# Mutating a minibinder against a GOLPH3/VPS74 family protein

The target, a GOLPH3/VPS74 family protein from Actinophytocola sp., possibly a single domain: MIRRPGPPIPVRTADQLFLAAHDHDTGHLRARLHRAGMELGLAGALLAELVLDRRIDVRQGRVVLVSRAPMDDILSQTVLADIVSELQVAKQPHPVRVWLVYLGHSSVTQVRNRLCFNGILHEAPGRRRWWGGTVATYRAADISTALGPEAAVYSMLAREPASDTAVPAMTFAALADACGLLPRLAWWHEQRVGLRTRLAQLRDQLPPALRDLADHTEAAVGDAVAGRR

The starting binder, 77 residues long: SEKQKRKFRRLARAFMKLIEKYGDEKDIRIAENIVENYEEKIDNAEPEDIESLVLMFEYTARKFTGYVKRAYRRRKR

In silico complex, binder last:
Amino acid sequence: MIRRPGPPIPVRTADQLFLAAHDHDTGHLRARLHRAGMELGLAGALLAELVLDRRIDVRQGRVVLVSRAPMDDILSQTVLADIVSELQVAKQPHPVRVWLVYLGHSSVTQVRNRLCFNGILHEAPGRRRWWGGTVATYRAADISTALGPEAAVYSMLAREPASDTAVPAMTFAALADACGLLPRLAWWHEQRVGLRTRLAQLRDQLPPALRDLADHTEAAVGDAVAGRR
Amino acid sequence: SEKQKRKFRRLARAFMKLIEKYGDEKDIRIAENIVENYEEKIDNAEPEDIESLVLMFEYTARKFTGYVKRAYRRRKR
Repeated sequence: MIRRPGPPIPVRTADQLFLAAHDHDTGHLRARLHRAGMELGLAGALLAELVLDRRIDVRQGRVVLVSRAPMDDILSQTVLADIVSELQVAKQPHPVRVWLVYLGHSSVTQVRNRLCFNGILHEAPGRRRWWGGTVATYRAADISTALGPEAAVYSMLAREPASDTAVPAMTFAALADACGLLPRLAWWHEQRVGLRTRLAQLRDQLPPALRDLADHTEAAVGDAVAGRR
Repeated sequence: SEKQKRKFRRLARAFMKLIEKYGDEKDIRIAENIVENYEEKIDNAEPEDIESLVLMFEYTARKFTGYVKRAYRRRKR
């Protein structure tokens, strides 16, 4: 019991979404979302972390700065620094959509690297490509930790009666819904009628900034899937 | 509640039987770790949190059992 160090627990929204967005079956991460959903969903989750940490807000569909106070998490600090830097040159705050697209370019790599840095993922022996190069592969250090985020969403939606949940957990679930993840989970097709109603109620309970962020993320994912410009 | 803790133990026994049937030695050790991790969480949880933890265990156990069974079927081909 006390002799093992205990596996790290993913507490940040984007870490939870990353783990839930991958199948852990074959000992290597395998994405279960289309690329656009994962990139934009993780971008939304990174912004949500800053809202939860009271560094930014969403006002009239735009990302505004609330506090420049330093953050301990390196990735969060990097995103905050980008927002701070852009506000020094922009005439007005940018729409959420602009930040989602910008952050989406690197979001998968950045979140994966944070999970590796924190010991939740480990780099596995590389896979040899036909041209002779090696591609890094990744796996969760502990399968219970890796499956925790999707299990939490399941328990949140399966409980009777429904009860209040913490804002970070509701935020994660709302973003998982917004990026199209929930239908890819094993329990989805066996759930009771009314699941869409439950998810809508959950999103309505969120603070306005987080609700708006989930809505903008959903719209961005929908546009990307439709091939819109 | 003691009702939820009894449910957990029942589910854990059923889970271990399935993994022992279809899994290799590595799978069995992973399954044991899953049970131990959730047992610790449940033992340390506030009473109102226990039902959620049992549901999370049930989901995790079902998912891992599926992984083990798929690997078993692949080996039989």

The binder lays its second and third helices against a largely helical site. Target Ile143, Leu147, Ala151, Ala152, Tyr154 and Trp187 offer nonpolar surface, accompanied by the charged Asp23, Asp25, Glu150, Arg159 and Glu190.

All structures and effects on binding here come from computation, and none from experiment. Each mutant is made from the current lead, the best binder so far, and compared with it.

## Y67S

What happens when Tyr67, in binder helix 3, shrinks to serine?

Result: The mutation is predicted to weaken binding greatly. Tyr67 hydrogen-bonds to target Asp23 and lies against His24 and Asp25, whereas serine manages only a hydrogen bond to Asp25. Binder Glu51 also loses its salt bridge to target Arg159. The ring's reach and breadth probably help seat the helix.

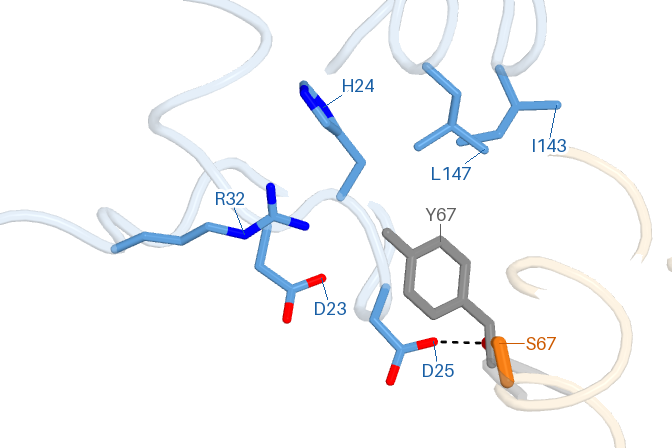
Y67S near target Asp23, His24 and Asp25, with the old side chain gray, the new one orange and target residues blue. Each close-up shows one of several predicted models, with close polar atoms joined by dashes; the text counts only contacts that most of the models share.

## L55Y

How does tyrosine fare in place of Leu55 in helix 3?

Result: Much weaker binding is predicted, with no reliable placement of the binder. Leucine nestles against target Tyr154, Ser155 and Arg159. Tyrosine's polar hydroxyl may be hard to accommodate there.

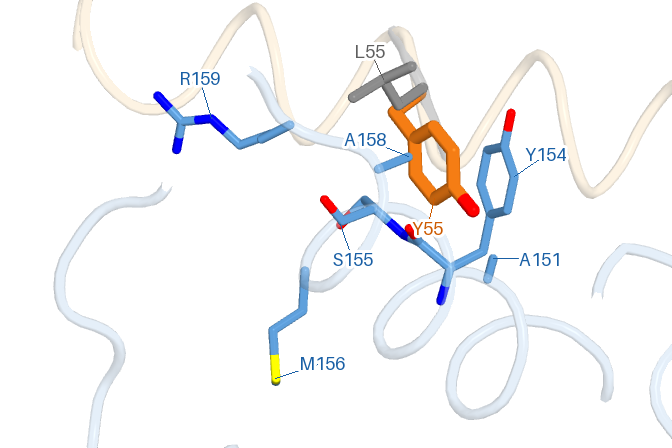
L55Y overlaid on the lead's pose, with target Tyr154, Ser155 and Arg159.

## E40D

Does shortening Glu40 in helix 2 by one carbon matter?

Result: It is predicted to be very harmful. Neither side chain touches the target consistently, so contacts do not explain this. Aspartate's lower helix propensity might contribute.

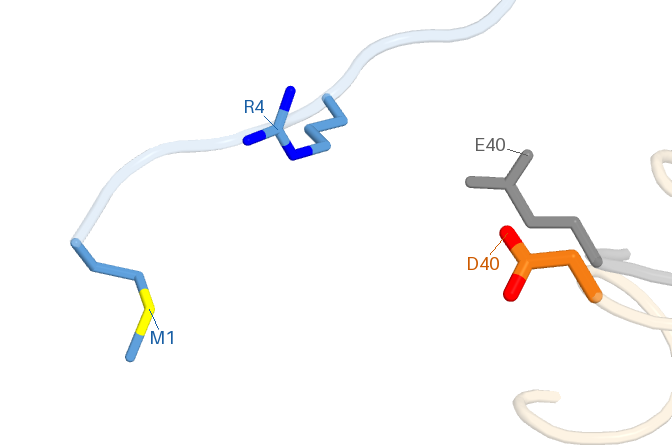
E40D with target Met1 and Arg4.

## M56W

What does tryptophan do in place of Met56 in helix 3?

Result: This mutant is predicted to bind far more weakly, and its position is uncertain. Flexible methionine rests on target Ala151 and Ala152. A rigid double ring may fit poorly so close to the target helix.

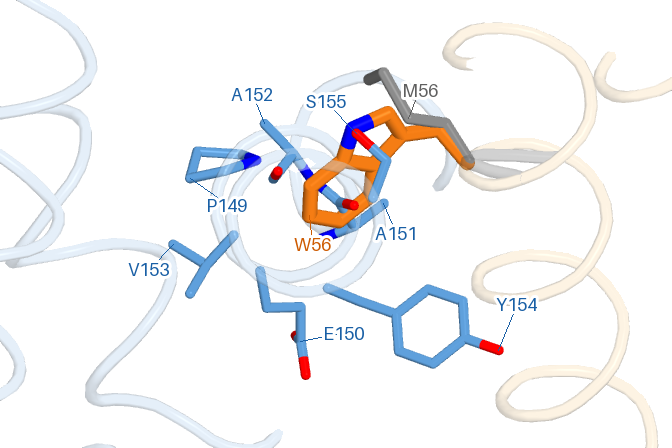
M56W overlaid on the lead's pose, near target Ala151 and Ala152.

## E36D+M56F

What about phenylalanine at 56, together with aspartate at 36 in helix 2?

Result: The pair is predicted to weaken binding sharply, and no dependable pose emerges. Glu36 has no lasting target contact in the lead. Another ring over the target's alanines is a plausible cause, but the two mutations cannot be separated.

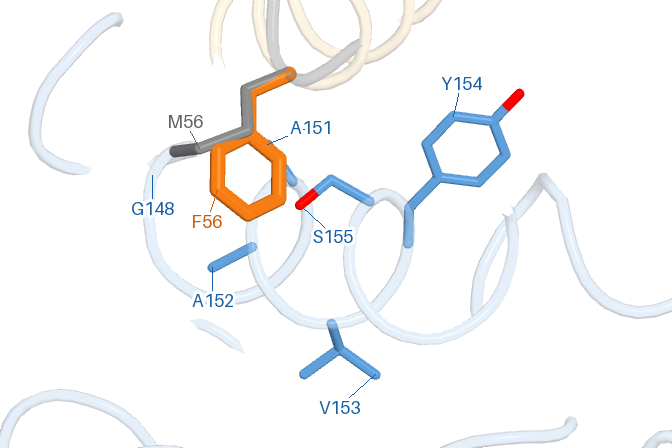
M56F overlaid on the lead's pose, near target Ala151, Ala152 and Ser155.

## Y59V+R62K

What follows when helix 3 takes valine at 59 and lysine at 62?

Result: Together they are predicted to be very harmful, leaving the pose unresolved. Tyr59 hydrogen-bonds to target Glu150 and packs against it, Ala151, Tyr154 and Trp187, while Arg62 forms a salt bridge with target Glu190. Lysine keeps the charge, but valine has neither ring nor hydroxyl. This mutant alone cannot apportion the blame.

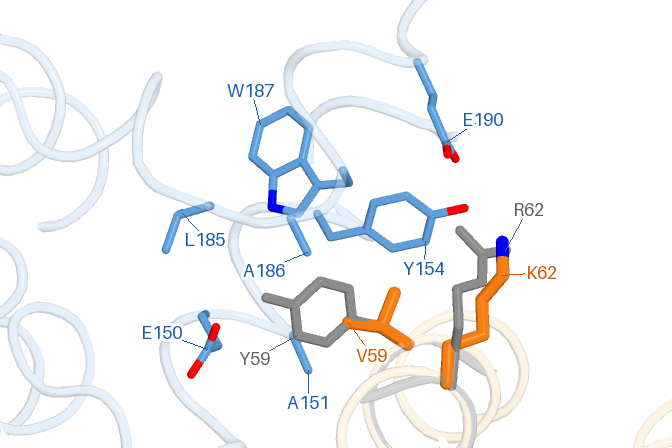
Y59V+R62K overlaid on the lead's pose, with target Glu150, Tyr154, Trp187 and Glu190.

## R74L

How does leucine compare with Arg74, near the end of helix 3?

Result: The mutant is predicted to bind much more weakly and cannot be placed with confidence. Arg74 only grazes target Asp25. Its positive charge may suit that acidic loop, though so slight a contact hardly explains the loss.

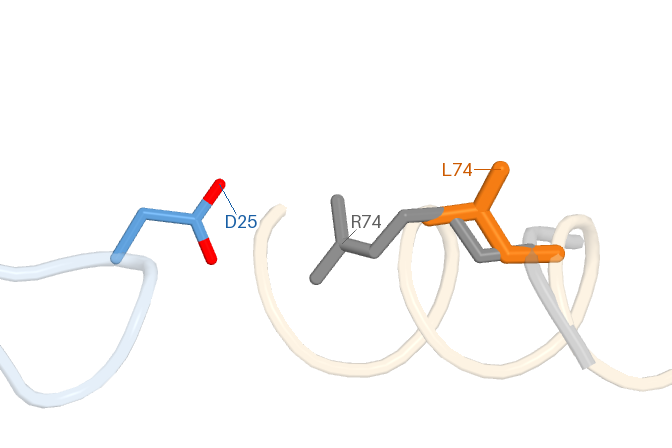
R74L overlaid on the lead's pose, with target Asp25.

## F64L

What if Phe64 in helix 3 becomes leucine?

Result: A large weakening of binding is predicted. Both residues merely brush target Ile143, and the mutant even gains contacts, including a hydrogen bond from binder Tyr59 to target Trp187. The contacts give no clear cause; phenylalanine may support the binder's own fold.

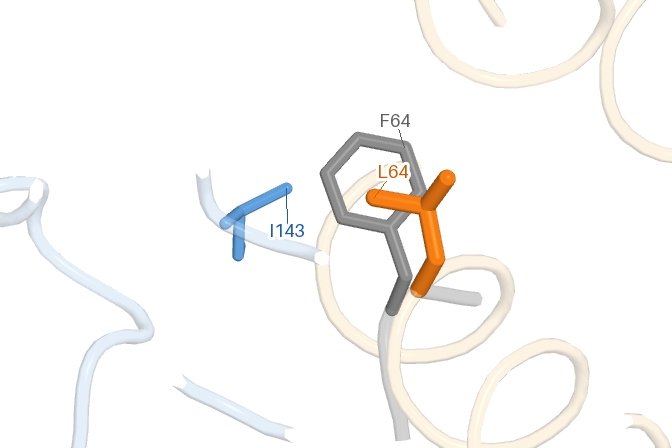
F64L with target Ile143.

## Y59H

How does histidine, a smaller and more polar ring, do at 59?

Result: It is predicted to weaken binding. The binder adopts a different pose, with His59 hydrogen-bonding to target Asp82 and Tyr102 and resting on Glu86 and Tyr102. Histidine probably cannot both cover the original nonpolar patch and reach target Glu150.

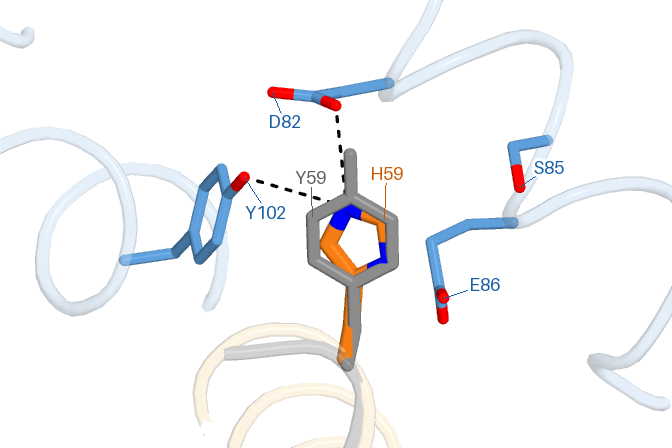
Y59H with the lead overlaid on the mutant's pose, near target Asp82, Glu86 and Tyr102.

## Y59V

What does valine at 59 do on its own?

Result: It is predicted to be very harmful, with no trustworthy pose. Y59V thus suffices for a loss like that of Y59V+R62K, leaving the lysine's effect unknown. Hydrophobicity alone apparently cannot replace tyrosine's broad packing and its hydrogen bond to target Glu150.

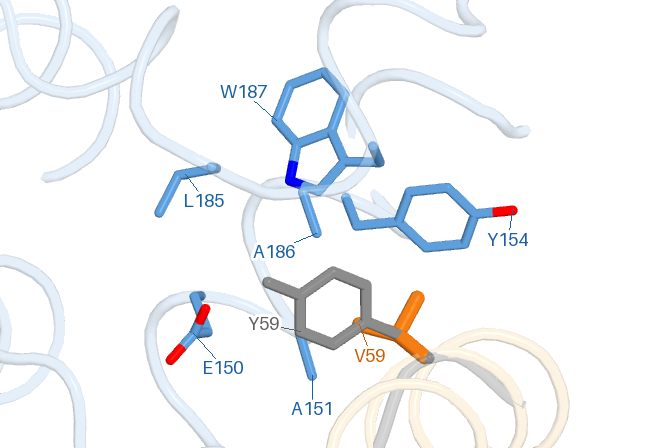
Y59V overlaid on the lead's pose, with target Glu150, Ala151, Tyr154 and Trp187.

## L55M+Y67H

How do methionine at 55 and histidine at 67 fare together?

Result: This mutant is predicted to bind far more weakly. It docks differently, with Met55 against target Val89, Ala90 and His94, and His67 making no consistent contact. Both positions lose their original partners, so either mutation could be responsible.

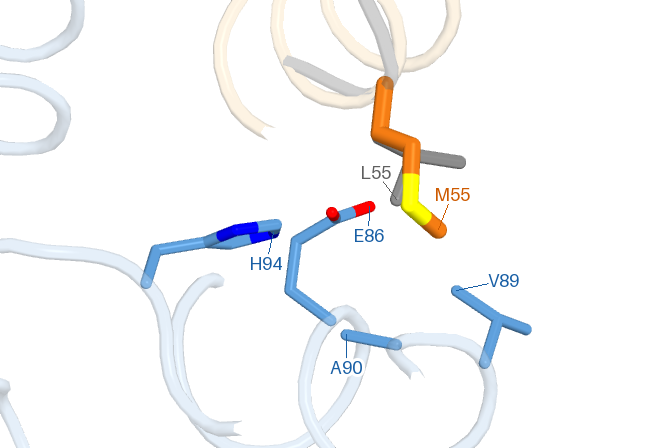
L55M with the lead overlaid on the mutant's pose, near target Val89, Ala90 and His94.

## L55F

What does phenylalanine do at 55?

Result: It is predicted to be harmless, though no better, so the lead keeps leucine. The ring retains target Tyr154, Ser155 and Arg159 and adds Ala158. Binder Ser52 gains a hydrogen bond to target Ser155, while binder Glu51 loses its salt bridge. Since this ring fits, tyrosine's trouble probably lies in its hydroxyl.

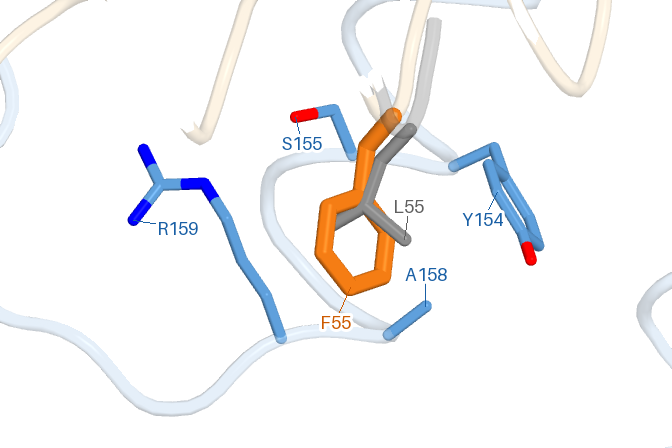
L55F with target Tyr154, Ser155, Ala158 and Arg159.

## L55M

And methionine alone at 55?

Result: The mutation is predicted to weaken binding severely, even without Y67H. The pose shifts, again bringing Met55 to target Val89, Ala90 and His94. Binder Glu51 and Ser52 let go of target Arg159, and binder Arg62 of target Glu190. A slender, flexible chain may fill the original spot less well than leucine or phenylalanine.

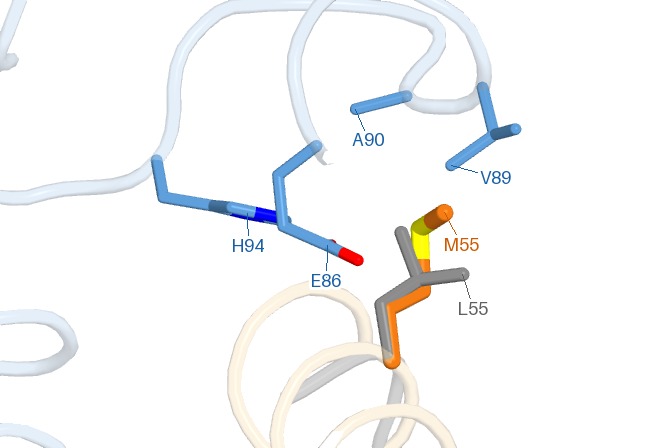
L55M with the lead overlaid on the mutant's pose, beside target Glu86, Val89, Ala90 and His94.

## Q4L

What comes of replacing Gln4, in helix 1, with leucine?

Result: The mutation is predicted to be helpful, and this mutant becomes the current lead. Neither residue holds a contact with the target, so the interface offers no explanation. Leucine might stabilize the binder's helices.

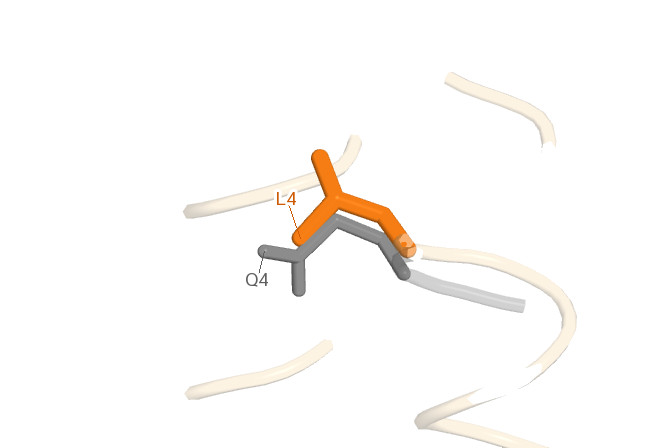
Q4L, with no target residue close enough to draw.

## E40N+K41A

With Leu4 in place, what if Glu40 and Lys41 in helix 2 become asparagine and alanine?

Result: This mutant is predicted to bind more tightly and takes over as the current lead. The old residues have no stable target contacts; now Ala41 sits against target Gly6 and Asn40 skims Arg3. Binder Tyr38 also packs against target Pro7, and binder Asn37 hydrogen-bonds to target Ser144. Shorter, neutral side chains may let the target's N-terminal loop approach, though neither mutation can be credited alone.

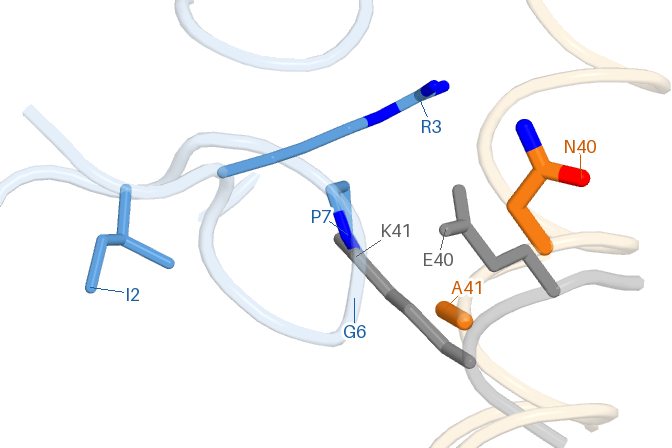
E40N+K41A with target Ile2, Arg3, Gly6 and Pro7.

## N37D

What happens when Asn37 in helix 2 becomes the similarly shaped aspartate?

Result: The change is predicted to be very harmful. The pose shifts, and the hydrogen bond to target Ser144 gives way to salt bridges with target Arg35 and Arg228, a hydrogen bond to His105 and a like-charge approach to Glu39. Binder Asn33 parts from target Asp142, and binder Ala41 from target Gly6. The original spot may need asparagine's neutral, hydrogen-donating amide.

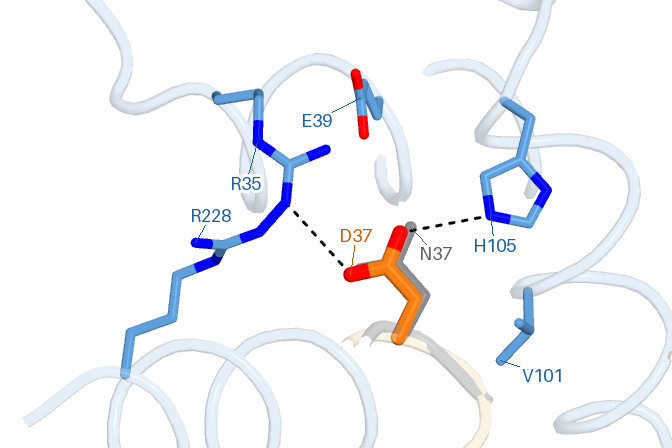
N37D with the lead overlaid on the mutant's pose, near target Arg35, Glu39, His105 and Arg228.

## Y67I

How does nonpolar isoleucine do at 67?

Result: Binding is predicted to weaken greatly. Isoleucine touches target Asp25 but loses His24 and the hydrogen bond to Asp23. The pose shifts, separating binder Asn37 from target Ser144 and binder Met56 from target Ile9. Taken with serine, this suggests the loop needs tyrosine's combination of ring and hydroxyl.

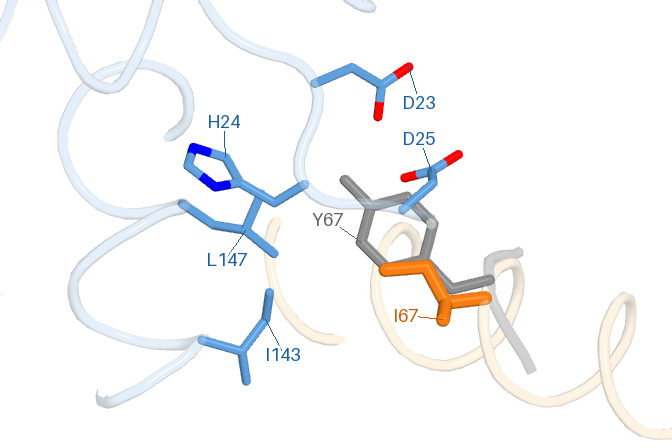
Y67I with target Asp23, His24 and Asp25.

## Q4L+E40N+K41A

The best design overall carries these three mutations. It is predicted to bind much more tightly than the starting binder, with a confidently modelled interface.

Its sequence: SEKLKRKFRRLARAFMKLIEKYGDEKDIRIAENIVENYENAIDNAEPEDIESLVLMFEYTARKFTGYVKRAYRRRKR

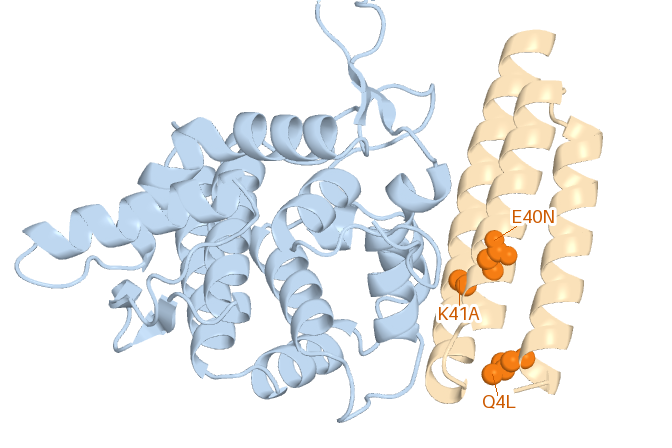
The final complex, with the target pale blue, the binder pale orange and side chains that differ from the start as orange spheres.

## What this target wants from a binder

The predictions favor an interface carried by binder helix 3. Position 55 suits leucine or phenylalanine against target Tyr154, Ser155 and Arg159, and position 56 suits flexible methionine over target Ala151 and Ala152. Tyrosine is preferred at 59 and 67, where it both packs and hydrogen-bonds, to target Glu150 and Asp23 respectively. Salt bridges flank these contacts, joining binder Glu51, Arg62, Lys63 and Arg70 to target Arg159, Glu190, Glu150 and Asp25, in that order, although none is tested alone.

On helix 2, the models favor neutral Asn37 facing target Ser144, and the Asn40 and Ala41 pair beside the target's N-terminal loop. They also prefer Leu4, Phe64 and Arg74 in the binder, for reasons the contacts leave unclear.

The predictions argue against smaller replacements for either key tyrosine, tyrosine or methionine at 55, tryptophan and possibly phenylalanine at 56, and aspartate at 37 or 40.